# Side-chain swaps in a minibinder against a DUF6950 protein

The target is a DUF6950 domain-containing protein from Enterobacterales: MKNGFITEYLSTLAGKPLVYGENDCHVMVLTVIDMITGSDYRDEIYQKYNTPTAGRKYAKEHCSFPTLLGLCKEKGELVNEPLDGDIIIASGHSTVYWRGKVVVLSEDKTKYIVSYFNPDQKQKIYRFTGSNKQWLLQH

The starting design is an 83-residue minibinder: SYARELFASISERQREDFFFLYDQMVKGKADPDDEQLESDAREALRELIAQMGGSPAARRFRRLLEENEVRDFLRIVVEDLEQ

The site centres on a basic target helix bearing Thr53, Arg56, Lys57 and Lys60, flanked by target Lys73 and a loop at Ser91 and Gly92. The binder meets it with its second and third helices and the acidic loop between them. All structures and binding outcomes described here are computed, and none has been measured. Each mutant is compared with the parent sequence, meaning the best design so far, and its swaps are carried forward only where stated.

## The acidic loop and the second helix

The first swap, D34Q, neutralizes a binder loop aspartate that forms a salt bridge with target Arg56. Predicted binding deteriorates sharply. The mutant has no reliable placement on the target, which suggests that a neutral amide cannot substitute for a carboxylate paired with arginine.

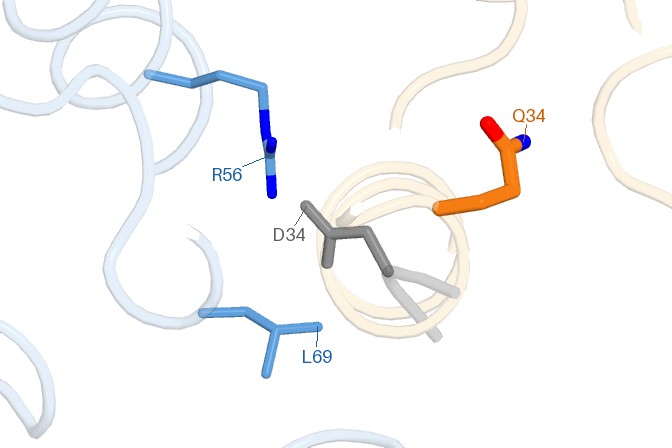
D34Q beside target Arg56 and Leu69, with the old side chain gray, the new one orange and target residues blue. These views use one predicted model apiece and draw its polar contacts as dashes; the text counts only contacts that most of the models share.

Q24D replaces a second-helix glutamine that only grazes target Lys60. This mutant is expected to bind about as avidly as the parent sequence. The new aspartate pairs with target Arg56 and Lys60, and binder Gln36 gains contact with target His26. However, binder Glu16 and Asp34 lose their salt bridges, and binder Leu21 leaves target Thr53, so gains and losses may cancel.

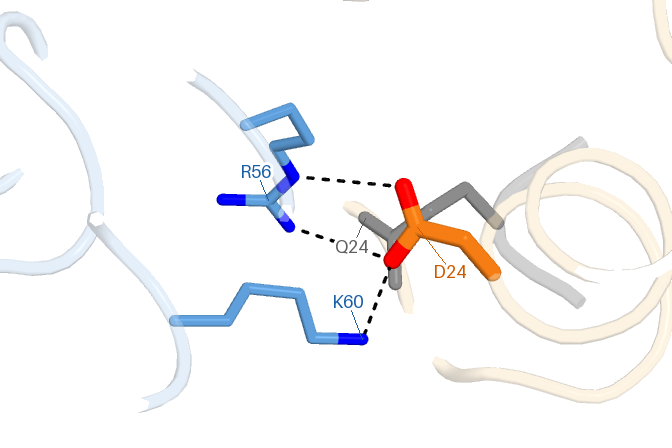
Q24D with target Arg56 and Lys60.

D33Q removes the charge through which binder Asp33 pairs with target Lys73. The swap is predicted to leave the binder less able to bind. No dependable bound arrangement emerges, probably because the lysine needs an acidic partner here.

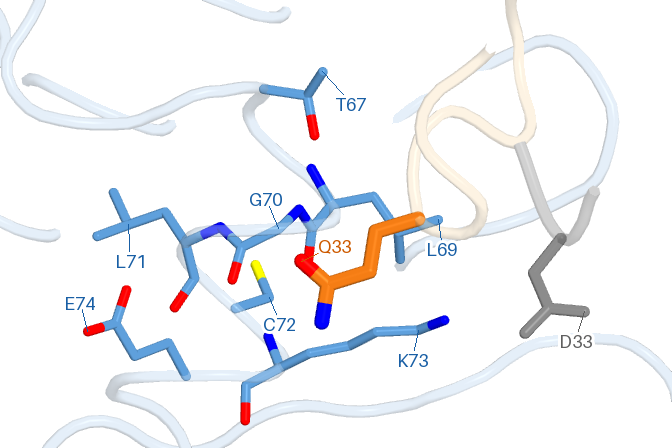
D33Q, laid onto the parent's pose, near target Leu69, Gly70 and Lys73.

F20H alters the binder ring that lies against target Arg56, Lys57 and Lys60. In the model, it strongly disfavors binding. The complex becomes uncertain, and a likely reason is that the smaller, more polar histidine poorly covers the hydrocarbon stems of these basic side chains.

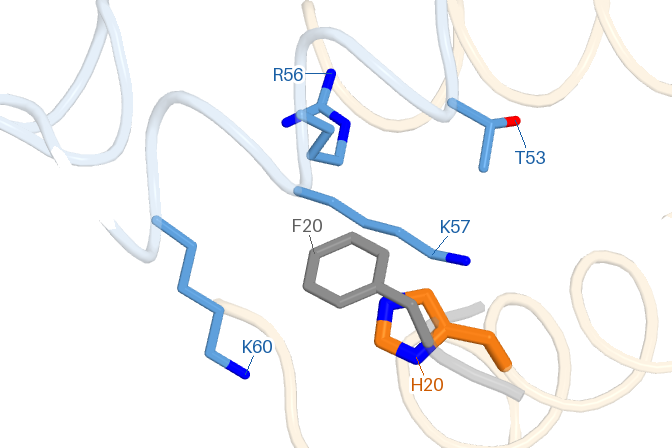
F20H among target Thr53, Arg56, Lys57 and Lys60.

D31Q changes the other binder aspartate paired with target Lys73. Computed affinity falls steeply. With no trustworthy pose to inspect, the simplest inference is that this charge also helps secure the loop, and that binder Asp33 alone cannot compensate.

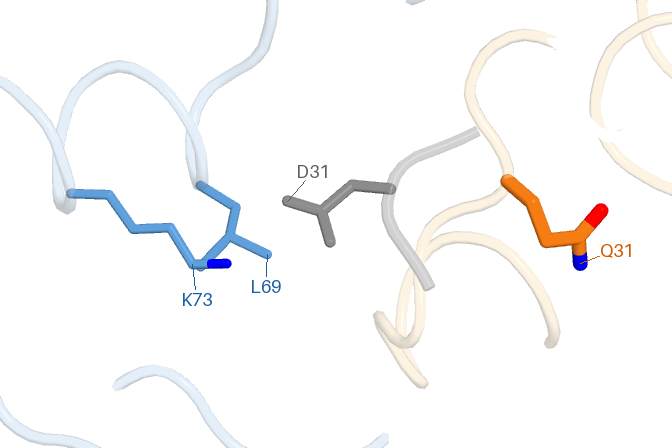
D31Q, superposed on the parent's pose, with target Leu69 and Lys73.

D33R reverses the charge of binder Asp33, in its salt bridge to target Lys73. Predicted binding deteriorates. Again the binder cannot be placed with confidence. Arginine may repel the lysine, but since glutamine is also unfavorable, loss of the acid is the explanation that covers both.

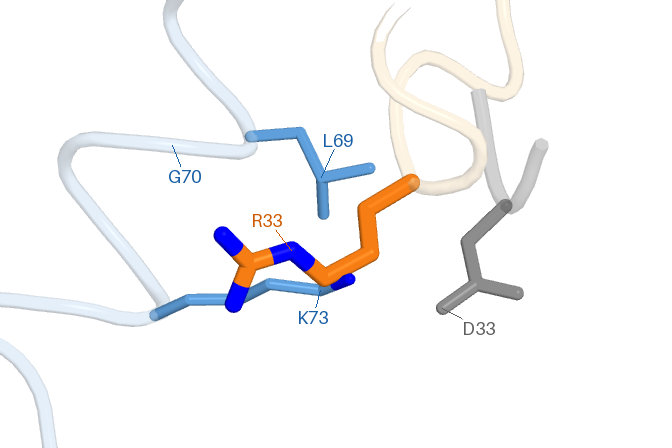
D33R, overlaid on the parent's pose, with target Leu69, Gly70 and Lys73.

## The third helix and its neighbours

D33E lengthens the same acidic partner of target Lys73, while Q36G removes a third-helix side chain that rests on target Gly92 and His93 and hydrogen-bonds to Ser94. The double mutant is expected to bind more avidly, and it becomes the parent sequence.

Binder Glu33 keeps the salt bridge and reaches target Leu69, while the backbone of binder Gly36 hydrogen-bonds to target Arg56. The binder loop adds contacts with target Arg56, Lys60 and Thr67, although binder Asp17 and Asp31 lose their salt bridges. Longer reach and reduced bulk may let the loop settle differently, but neither swap can be credited alone.

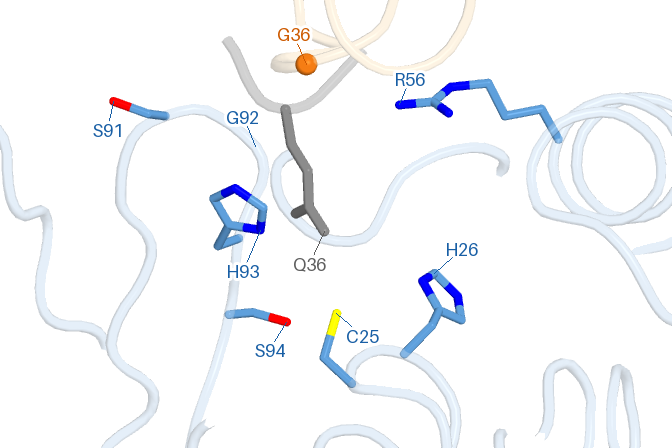
Q36G with target Arg56, Gly92, His93 and Ser94.

E43F puts an aromatic ring in place of binder Glu43, which has no persistent contact with the target. The mutant is predicted to be less able to bind. Phenylalanine finds no steady partner either, so the contacts do not explain the loss.

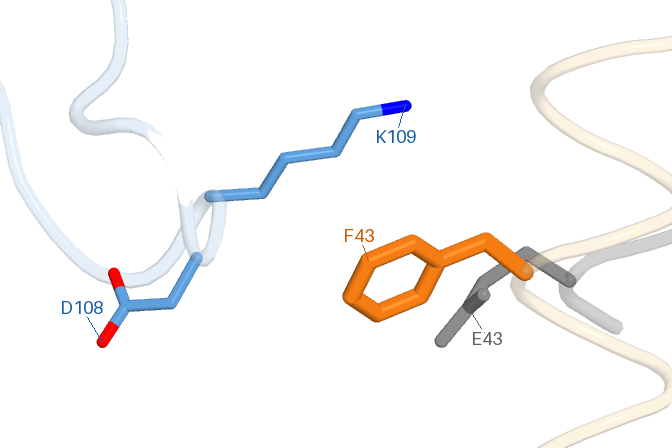
E43F with target Asp108 and Lys109.

R13H and E35S are made together. Binder Arg13 hydrogen-bonds to target Asn50, while binder Glu35 touches target Leu69, pairs with Lys124 and makes a backbone hydrogen bond to Arg56. The combination disfavors modelled binding. The histidine has no lasting contact, and the serine merely brushes target Ile89 and Gly92. Lost reach or charge at either position could be responsible.

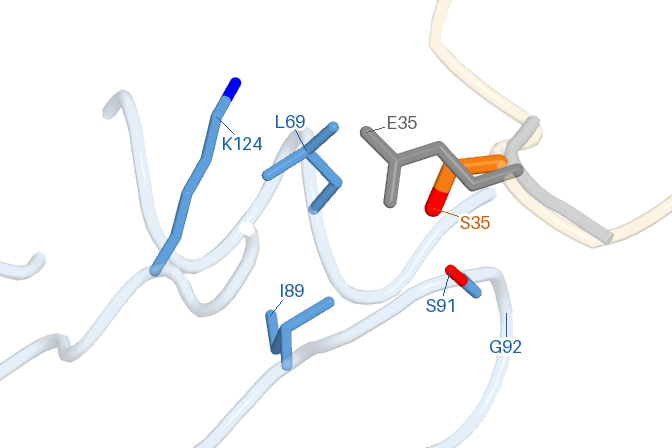
E35S near target Leu69, Ile89, Gly92 and Lys124.

E16R reverses a second-helix charge that pairs with target Lys57. Predicted affinity slips. The arginine makes no steady contact, consistent with trading an attraction for a like charge beside the basic helix.

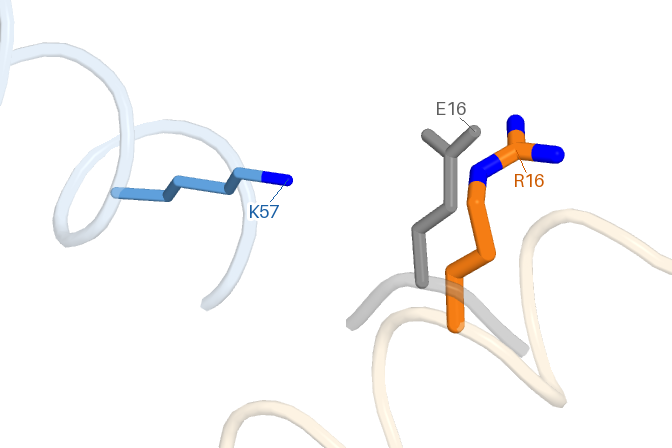
E16R with target Lys57.

D34W replaces binder Asp34, which now lies against target Thr67 and Arg56 and retains its salt bridge to the latter. Computed binding deteriorates severely, leaving no credible pose. Bulk may contribute, but the similar result with glutamine points to the missing carboxylate.

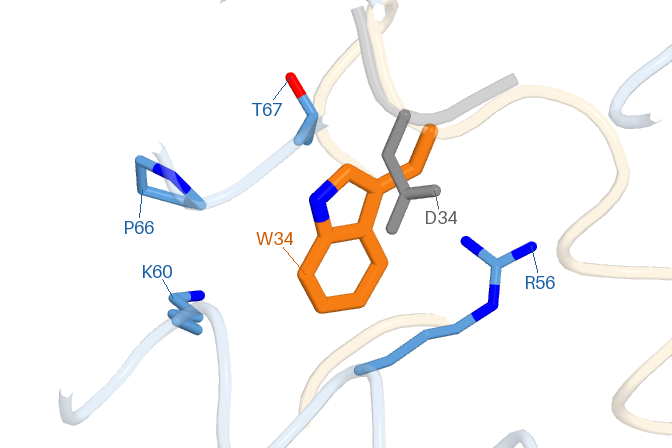
D34W among target Arg56, Lys60, Pro66 and Thr67.

L37A shortens the third-helix leucine that leans on target Arg56. This mutant is expected to bind less avidly than the parent sequence. Alanine scarcely reaches the arginine, and a new contact between binder Asp40 and target Pro52 apparently fails to repay the lost nonpolar packing.

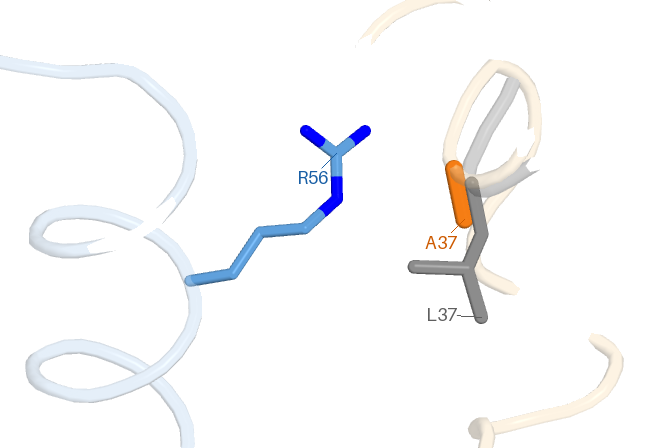
L37A with target Arg56.

## The face opposite target Lys60

Q24E adds a charge, at unchanged length, to binder Gln24, which lightly touches target Lys60. The binder is predicted to be better able to bind, and the swap joins D33E and Q36G in the parent sequence. The glutamate lies along Lys60 and forms a salt bridge with it. Elsewhere, binder Glu33 gains a bridge to target Lys124, while the loop releases target Thr67. Glutamate's extra methylene may suit this gap better than aspartate, though the two were tried in different parents.

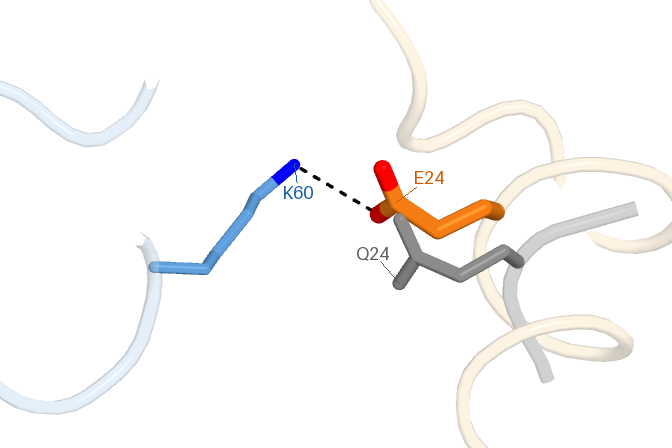
Q24E with target Lys60.

F20E places an acid where binder Phe20 covers target Arg56, Lys57 and Lys60. The swap heavily disfavors predicted binding, and no well-defined complex results. Together with the histidine mutant, this suggests that the position needs a broad nonpolar surface, even though its partners all carry positive charges at their tips.

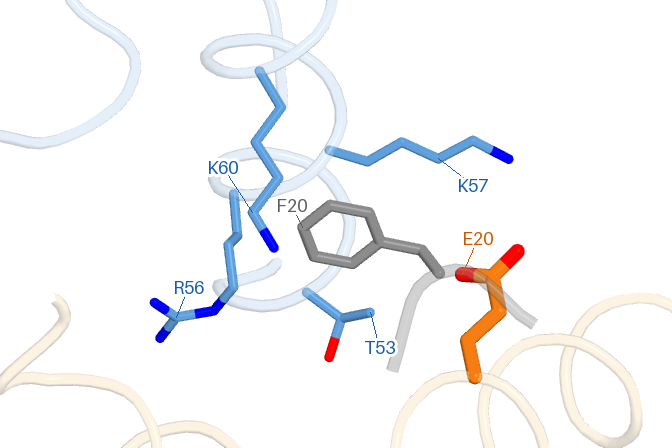
F20E among target Thr53, Arg56, Lys57 and Lys60.

## Along the third helix and across to the second

S39V exchanges binder Ser39, which has no stable target contact, for a small branched hydrophobe. Computed affinity climbs markedly, and the swap enters the parent sequence. Valine makes no stable contact either, while binder Lys29 loses its backbone hydrogen bond to target Lys60 and binder Glu35 eases off target Ser91. The contacts do not account for the gain, and an effect within the binder is only a conjecture.

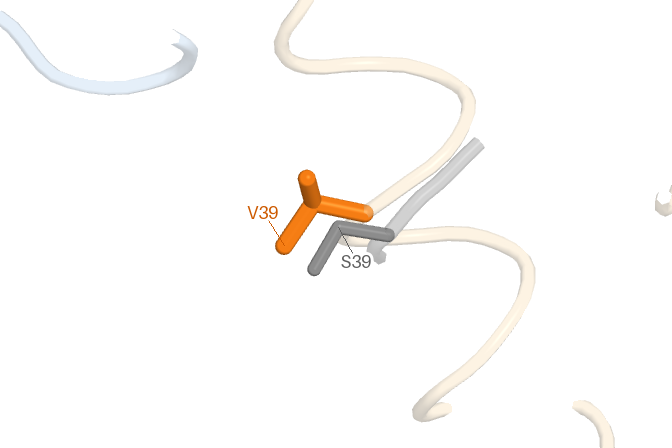
S39V, with no target residue close enough to draw.

E43F is now made in this new parent, where binder Glu43 still lacks a steady target partner. Predicted binding deteriorates greatly. This happens although the ring meets target Pro52, and binder Glu24 and Asp40 add packing against target Lys60 and Arg56, respectively. Both E43F results might reflect the removal of negative charge from a binder facing a basic site.

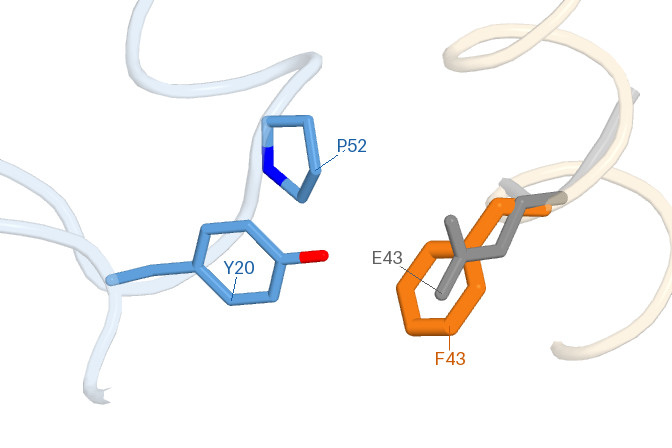
E43F with target Tyr20 and Pro52.

G36Y adds a large ring at binder Gly36, which skims target Arg56 and Gly92, and E43K reverses the charge of binder Glu43, still without a steady contact. The mutant is expected to bind far less avidly. Tyrosine spreads over target Ile89 through Gly92 and hydrogen-bonds to the Ala90 backbone, but the binder shifts, and its Asp31 and Glu33 both lose target Lys73. Crowding by the ring, the added positive charge or both may be the cause.

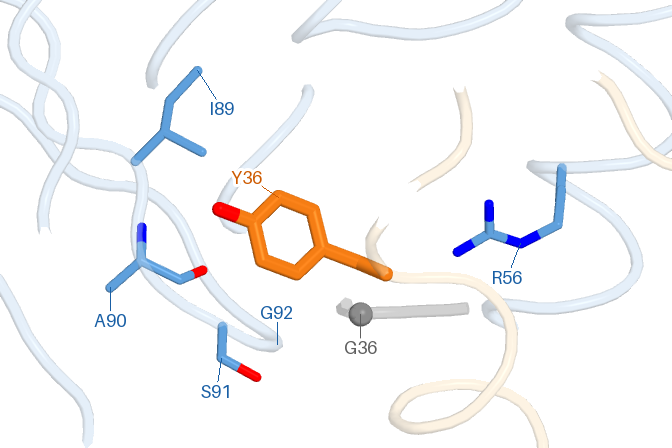
G36Y with target Arg56 and Ile89 through Gly92.

E24R reverses the binder charge paired with target Lys60, and E35G removes a binder side chain in slight contact with target Ser91 and Gly92. The pair is predicted to leave the binder much less able to bind. No reliable pose remains. Repulsion from the lysine is plausible, as is a loosened start to the third helix, and the two cannot be separated.

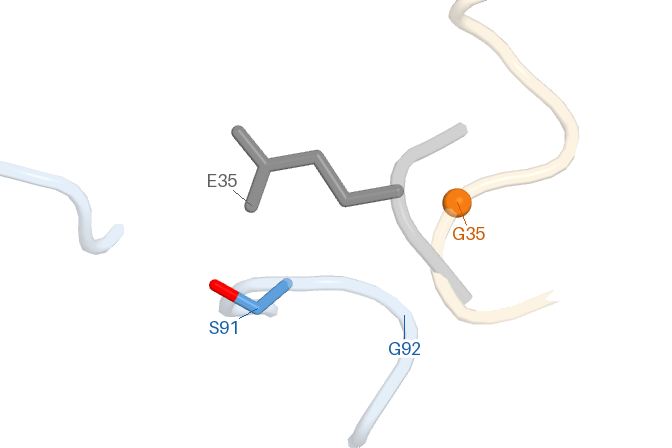
E35G with target Ser91 and Gly92.

## The whole interface

The best design carries Q24E, D33E, Q36G and S39V, and is predicted to bind far better than the starting design.

Its sequence is: SYARELFASISERQREDFFFLYDEMVKGKADPEDEGLEVDAREALRELIAQMGGSPAARRFRRLLEENEVRDFLRIVVEDLEQ

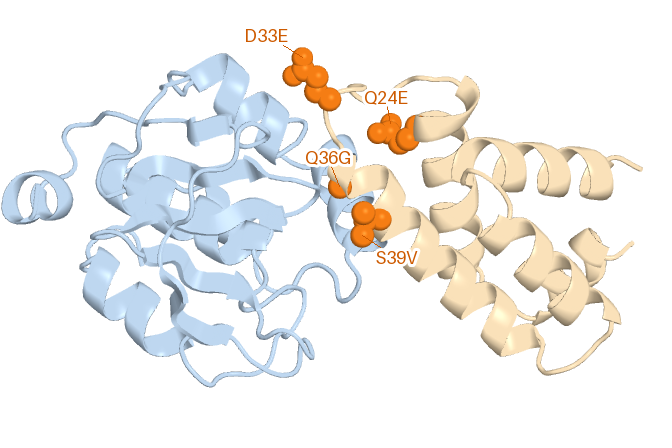
The final complex, with the target pale blue, the binder pale orange and side chains that differ from the start as orange spheres.

The predictions favor a nonpolar centre bordered by acids. At the centre, binder Phe20 covers target Arg56, Lys57 and Lys60, binder Leu37 rests on target Arg56, and binder Leu21 and Asp17 meet target Thr53. Around it, binder Asp34 and Asp40 pair with target Arg56, binder Asp31 and Glu33 with target Lys73, and binder Glu24 with target Lys60. The roles of binder positions 17, 21 and 40 rest on modelled contacts alone. Valine is favored at binder position 39 for reasons that remain unclear, and glycine at 36 is supported only in combination with Glu33.

The predictions disfavor polar replacements for binder Phe20, shortening Leu37, removing the loop's acids, reversing the charge of Glu16 and putting phenylalanine at position 43. On the weaker evidence of paired swaps, they also caution against a bulky residue at binder position 36, a basic one at 24 or 43, and the loss of Arg13 or Glu35.